# Tuning a nanobody against a methyltransferase type 11 domain

The target, a methyltransferase type 11 domain-containing protein (possibly just one domain of it): MNTAASHALGYPYFPYYPVVLDILRSRLAGRVLDAPCNRGWLGDMVRPATGRDVELDGIGPAGLPASANGYRRLTVHDLETPLPAAVPYDAVVCSEAIHLASNPGLLVRGFHDALRPGGTLVLTTPNAGRVRVRLRALLRGVHVDPWSAAARTEGALFPLGFAQLHQLLAHHGFHDITLHSVAETRQGRWLDHLLAWPARRYCRARLKHAQDEDSRHFWRQAGSEPSAHGNWLVVSARRPGER

The starting nanobody (VHH): QVQLQESGGGLVAAGGSLRLSCAASGNIFGINNMGWYRQAPGKERELVASILYSGDAVYADSVKGRFTISRDNAKNTVYLAMASLKPEDTAVYYCAARRSNDPNVISLEPEDYNYWGQGTQVTVSS

Predicted complex (target, then binder):
């Protein structure tokens, strides 16, 4: 799928789409929940990309995707309320929504309970931990003017960096919290690398002194290129398996 | 037992319009999801559009922007307004209804629909 093809289907192409699809393929996901399903990009791409007859359900508020392609069932549901009970999923995909939730903990807990033991959650969200975003907030005291056109239409309630997202997921019982790289073109990167150097050095020092593998896994990722410079956080996490 | 009666099919020139109706009768309590499927000769039955009691609807990609599904809950009738018809739209159109305890779920699988009409032929000439 390319930019022109996705626009013909009524949604923008984002560079993280292949990364999400690769996670679903590598996890051998058979039953997948798309929450929220938005304009339905996953319905068009999941089967060609995974080579599997994925059983895909979608959920979201009123105004379901214009296309039903690739979904088995679509549920009208306000994601600000607890997810309805369902047969457990192998994977849950939540793209571009967690930062807009007024109660992101409720949503994450709902995803945990919707997954089978050992199932995988995949999240995408704009990266508020990018060095330029952090510098802008430092100098202005705010992330964005609440009355701007952008804020009124797509303003984040909870801007998330990797550390915040990791803690949210870990608090709700997720393991193996992994930040994935997204291939994208960036301009002006040499200055960004200079500005990010102190934070990355801090993370490297914390990694050197880490006492267990969970702590090492966290600090390695917190100081990583995707964490400091990526436009999106693409994170996978596992619900614990049966014991 | 629920009975579904389709009407409004026929022959129309390409670019023309038709409006299908499906009246539901009998024990209609719990019929929250109604829709239209179509079957062209030699092909499998495919979704055209489906609608909830609330009015929330979804469409197949092939008809999006040209067809509109609506329902009149007082008359237990579902409508399919078809515009800009193409020869590829030629098929038998079936009304389907799903009884469920979950009023907010649209099923896109024909196996989940409990009740079906006898079908109405739509033929679009070049």
């Amino acid at each position: 799928m390319n930019t022109a093809a996705s626009h013909a289907l009524g949604y923008p192409y984002f560079p993280y789409y292949p990364v999400v699809l690769d996670i679903l393929r590598s996890r051998l996901a058979g039953r997948v929940l798309d929450a929220p399903c938005n304009r339905g990009w996953l319905g068009d791409m999941v089967r060609p990309a995974t080579g599997r007859d994925v059983e895909l359900d979608g959920i979201g508020p009123a105004g379901l995707p214009a296309s039903a392609n690739g979904y088995r069932r679509l549920t009208v549901h306000d994601l600000e309320t607890p997810l309805p009970a369902a047969v457990p999923y192998d994977a849950v995909v939540c793209s571009e929504a967690i930062h807009l939730a007024s109660n992101p903990g409720l949503l994450v807990r709902g995803f945990h309970d919707a997954l089978r033991p050992g199932g995988t959650l995949v999240l995408t969200t704009p990266n508020a931990g990018r060095v330029r975003v952090r510098l802008r907030a430092l100098l202005r005291g705010v992330h964005v003017d609440p009355w701007s056109a952008a804020a009124r239409t797509e303003g984040a309630l909870f801007p998330l960096g990797f550390a915040q997202l990791h803690q949210l997921l870990a608090h709700h019982g997720f393991h193996d919290i992994t930040l994935h790289s997204v291939a994208e073109t960036r301009q002006g990167r040499w200055l960004d690398h200079l500005l990010a150097w102190p934070a990355r050095r801090y993370c490297r020092a914390r990694l050197k002194h880490a006492q267990d593998e969970d702590s090492r896994h966290f600090w390695r990722q917190a100081g990583s290129e995707p964490s400091a410079h990526g436009n999106w956080l693409v994170v996978s996490a596992r619900r614990p398996g049966e014991r | 037992q629920v009975q579904l009666q389709e009407s409004g099919g026929g022959l129309v020139a390409a670019g023309g319009s038709l409006r299908l109706s499906c009246a539901a009768s009998g024990n209609i309590f719990g019929i929250n999801n109604m829709g239209w499927y179509r079957q062209a000769p030699g092909k499998e039955r495919e979704l055209v559009a489906s609608i909830l009691y609330s009015g929330d609807a979804v469409y197949a990609d092939s008809v999006k922007g040209r067809f509109t599904i609506s329902r009149d809950n007082a008359k237990n009738t579902v409508y399919l307004a078809m515009a800009s018809l193409k020869p590829e739209d030629t098929a038998v159109y079936y009304c389907a209804a799903r009884r469920s305890n979950d009023p907010n779920v649209i099923s896109l699988e024909p196996e989940d629909y409990n009740y079906w009409g006898q079908g109405t032929q739509v033929t679009v000439s070049s």

The site centered on a target strand running from Arg73 to Val76, along with loop residues including Leu64, Ala66, Ala68, Tyr71 and Arg72. The nanobody's CDR3 made backbone hydrogen bonds along this strand, while its CDR2 lay against target Leu64, Ala68, Leu74 and Val76.

Nothing here was measured experimentally: all structures and binding effects are computational predictions. Residues are numbered sequentially along each chain, not by an antibody scheme. Every mutation was in the nanobody, and each variant was built on and compared with the best design so far.

## 1. N104T

N104T, in CDR3, was computed to be unfavorable. Asn104 had formed a backbone hydrogen bond with target Val76 and also packed against it. Threonine kept the bond but lost the packing, so backbone pairing alone seemed insufficient here. The mutation was dropped.

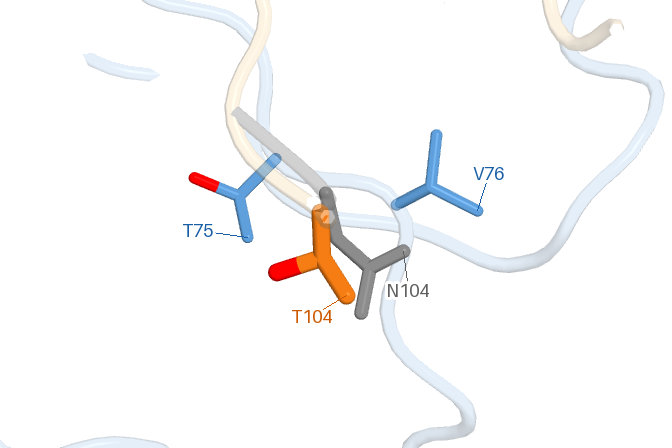
N104T near target Thr75 and Val76, with the old side chain in gray, the new one in orange and target residues in blue. Here and below, any dashes link polar atoms that lie close in one sampled model; a bond that most other predictions lack is treated as absent in the text.

## 2. L108Y

L108Y was predicted to be strongly deleterious and was discarded. Leu108 of CDR3 had nestled among target Ala68, Tyr71, Arg72 and Leu74, with its backbone hydrogen-bonded to Arg72. The tyrosine variant could not be placed reliably on the target, perhaps because a large, rigid ring did not fit that space.

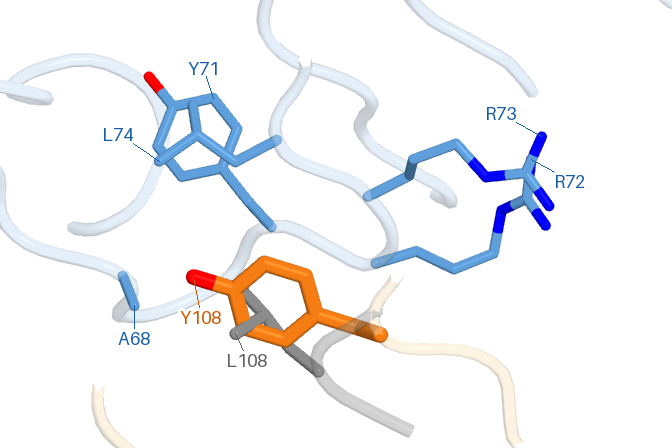
L108Y with target Ala68, Tyr71, Arg72, Arg73 and Leu74.

## 3. D56G

In CDR2, D56G was computed to be unfavorable. Asp56 had rested against target Val76, whereas the glycine variant had no dependable binding geometry. Glycine removes the side chain and frees the backbone, and either effect might have unsettled the loop. Aspartate stayed.

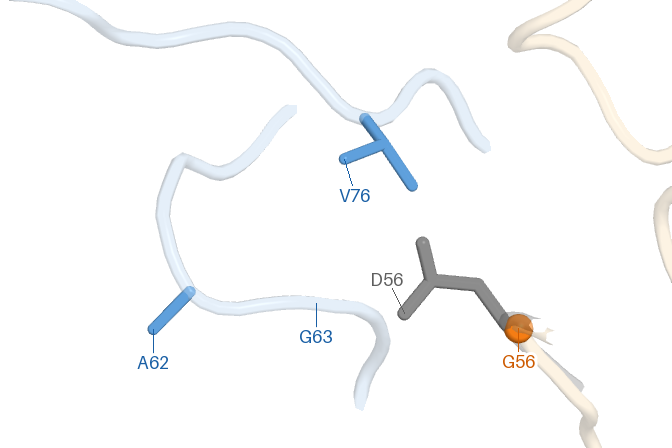
D56G near target Ala62, Gly63 and Val76.

## 4. L108F

L108F was predicted to be strongly deleterious, leaving leucine in place. As with tyrosine, the contacts around target Ala68, Tyr71, Arg72 and Leu74 gave way to an uncertain model of the complex. Phenylalanine lacks tyrosine's hydroxyl, so the likelier shared problem was the size and flat shape of the ring.

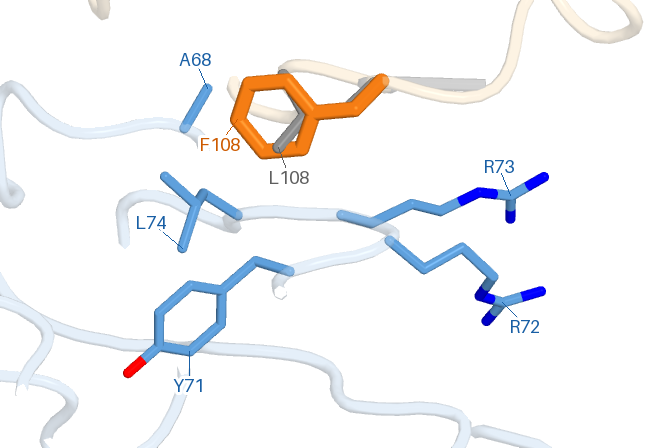
L108F among target Ala68, Tyr71, Arg72, Arg73 and Leu74.

## 5. D112N

The CDR3 mutation D112N was computed to be highly unfavorable and was rejected. Asp112 had formed a salt bridge with target Arg73, and with asparagine no trustworthy placement emerged. Because asparagine is nearly the same shape but neutral, the negative charge was probably what mattered.

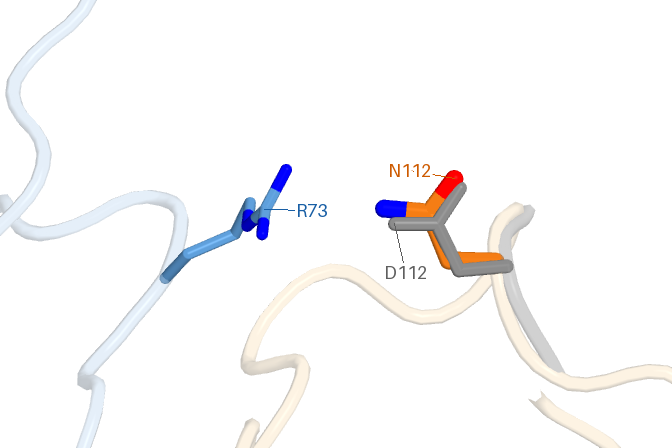
D112N beside target Arg73.

## 6. V105T

V105T was predicted to be beneficial and became the best design so far. Val105 in CDR3 had packed against target Arg73 and Thr75. Threonine maintained the Arg73 contact and formed a hydrogen bond with Thr75. Swapping a methyl group for a hydroxyl apparently gave that polar neighbor a partner while preserving the branched shape that suits a strand.

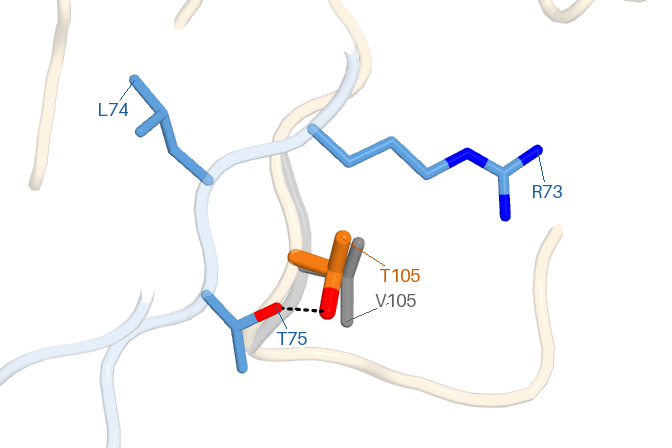
V105T alongside target Arg73, Leu74 and Thr75.

## 7. E109V

Added to V105T, E109V was computed to be favorable and was carried forward. Glu109 of CDR3 had leaned on target Arg72 without forming a salt bridge, and valine touched the same residue. The contacts therefore gave no clear explanation, although a compact, nonpolar side chain may have sat more easily against the hydrocarbon portion of arginine.

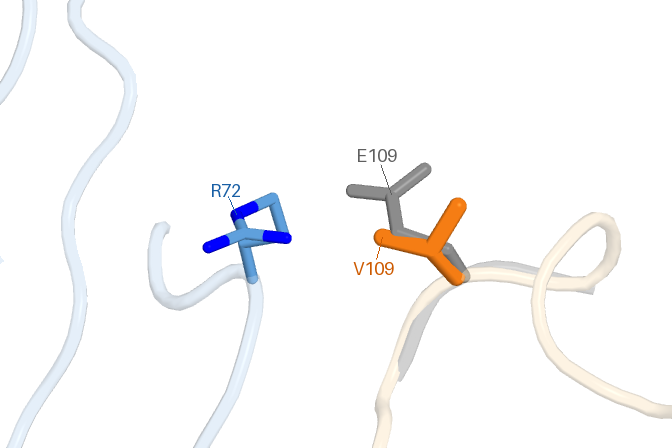
E109V next to target Arg72.

## 8. Y53R

Y53R, in CDR2, was predicted to be beneficial, making V105T+E109V+Y53R the best design so far. Neither tyrosine nor arginine touched the target consistently, and elsewhere the nanobody's framework Lys64 stopped packing against target Ala66. These contacts did not account for the gain, which may have been indirect.

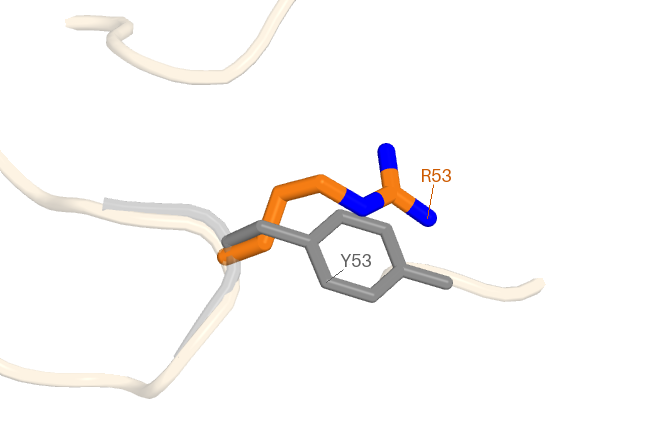
Y53R, with no target residue close enough to be drawn.

## 9. A57N

For A57N, the effect was predicted to be neutral. Ala57 in CDR2 had only grazed target Leu64, and asparagine made no lasting contact. That marginal touch seemed to contribute little, and alanine was retained.

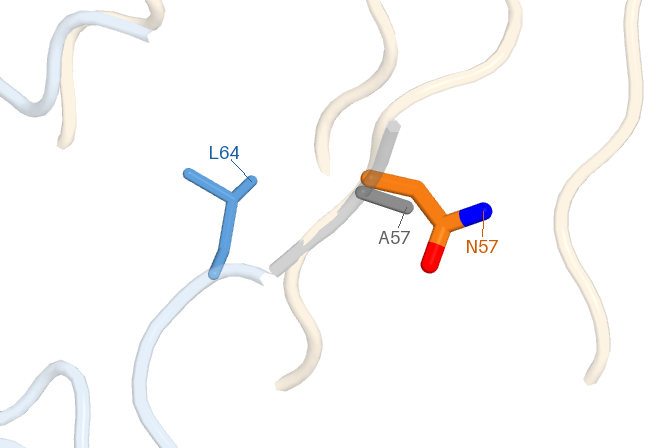
A57N near target Leu64.

## 10. D56T

D56T was predicted to be neutral and was not adopted. Where Asp56 had packed against target Val76, threonine merely brushed it. Set beside the glycine result, this suggested that neither the charge nor close packing was essential, but that having a side chain helped to steady CDR2.

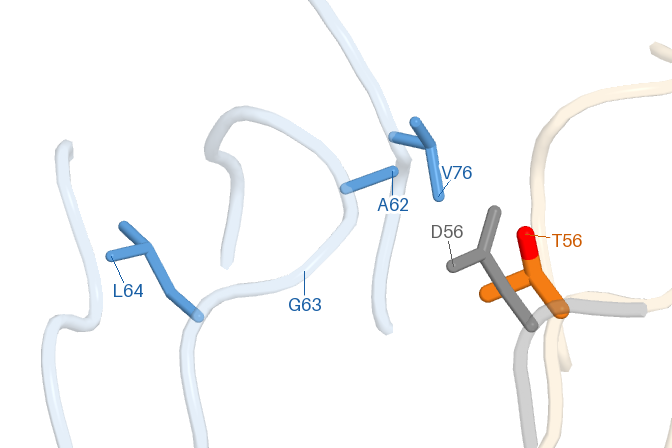
D56T with target Ala62, Gly63, Leu64 and Val76.

## 11. N104L

N104L was computed to be unfavorable, although leucine kept both the backbone hydrogen bond and the packing with target Val76. Lost packing thus could not explain both substitutions at this position. Asparagine, which was retained, may have supported the shape of CDR3 in a way the target contacts did not reveal.

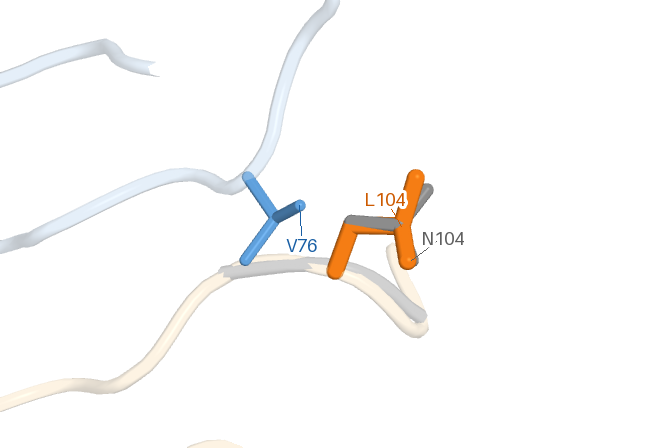
N104L against target Val76.

## 12. N32H

In CDR1, N32H was predicted to be neutral. Neither asparagine nor histidine made persistent contact with the target, consistent with a position outside the interface. The best design so far stood unchanged.

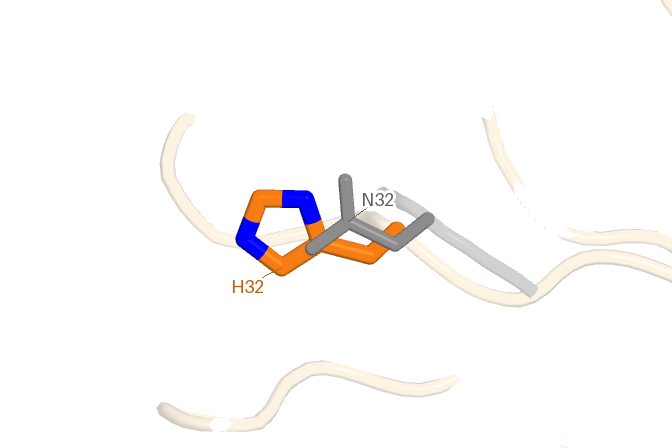
N32H, with no target residue near enough to show.

## 13. I106E

I106E was predicted to be strongly deleterious and was set aside. Glutamate preserved the backbone hydrogen bond that CDR3 Ile106 had made with target Leu74, but the nanobody's Asp56 lost its packing against target Val76. A charge near the nonpolar Leu64 and Leu74 of the target was probably costly, and it may also have disturbed CDR2.

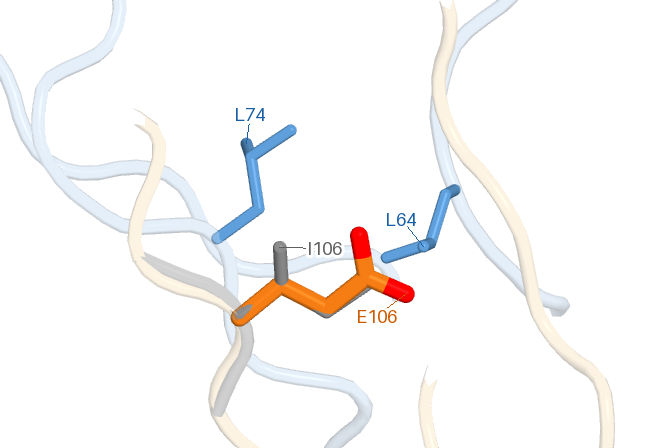
I106E near target Leu64 and Leu74.

## 14. S107Y

S107Y was computed to be unfavorable and was not kept. Ser107 in CDR3 had made only glancing contact with target Arg72 and Arg73. Tyrosine packed against Arg73, and the nanobody's Arg98 no longer sat close to that like charge. Both changes looked helpful, so the contacts left the result unexplained, though the ring may have crowded its neighbors.

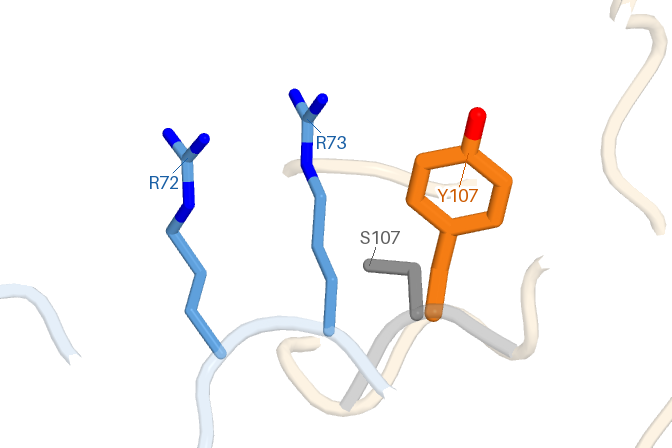
S107Y beside target Arg72 and Arg73.

## The best design overall

The best design carried Y53R+V105T+E109V: QVQLQESGGGLVAAGGSLRLSCAASGNIFGINNMGWYRQAPGKERELVASILRSGDAVYADSVKGRFTISRDNAKNTVYLAMASLKPEDTAVYYCAARRSNDPNTISLVPEDYNYWGQGTQVTVSS

It was computed to be far more favorable than the starting nanobody, and its interface was modelled with confidence. CDR3 kept its backbone pairing and salt bridge and gained the hydrogen bond to target Thr75. The nanobody's Val58 packed against target Leu64 and Ala68, while its Lys64 hydrogen-bonded to the backbone of target Ala66.

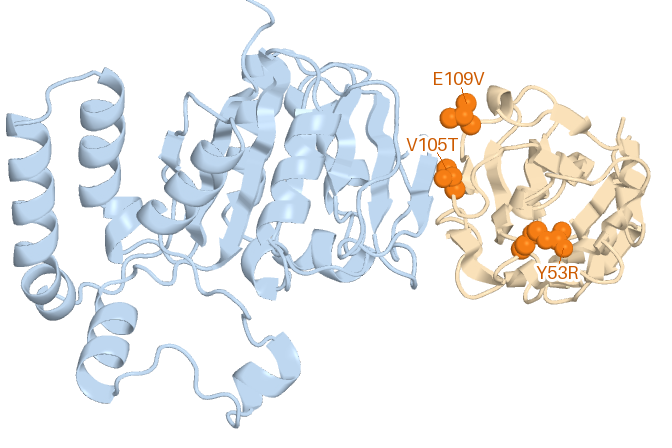
The final complex, with the target in pale blue, the nanobody in pale orange and the side chains that differ from the start as orange spheres.

## What this target wants from a binder

The predictions favored a CDR3 that paired with the target backbone, using nanobody positions 104, 106 and 108 to meet target Val76, Leu74 and Arg72, respectively. The most sensitive side chains tested were the nanobody's Leu108 in a largely nonpolar niche, Ile106 near the target's leucines, and the negatively charged Asp112 opposite target Arg73.

Around that core, the models preferred asparagine at nanobody position 104, threonine at 105 to partner target Thr75, and valine at 109 against target Arg72. Position 56 accepted aspartate or threonine, and arginine was favored at 53 for reasons that remained unclear. The predictions argued against aromatic rings at 107 or 108, an acidic residue at 106, glycine at 56, threonine or leucine at 104, and removing the charge at 112.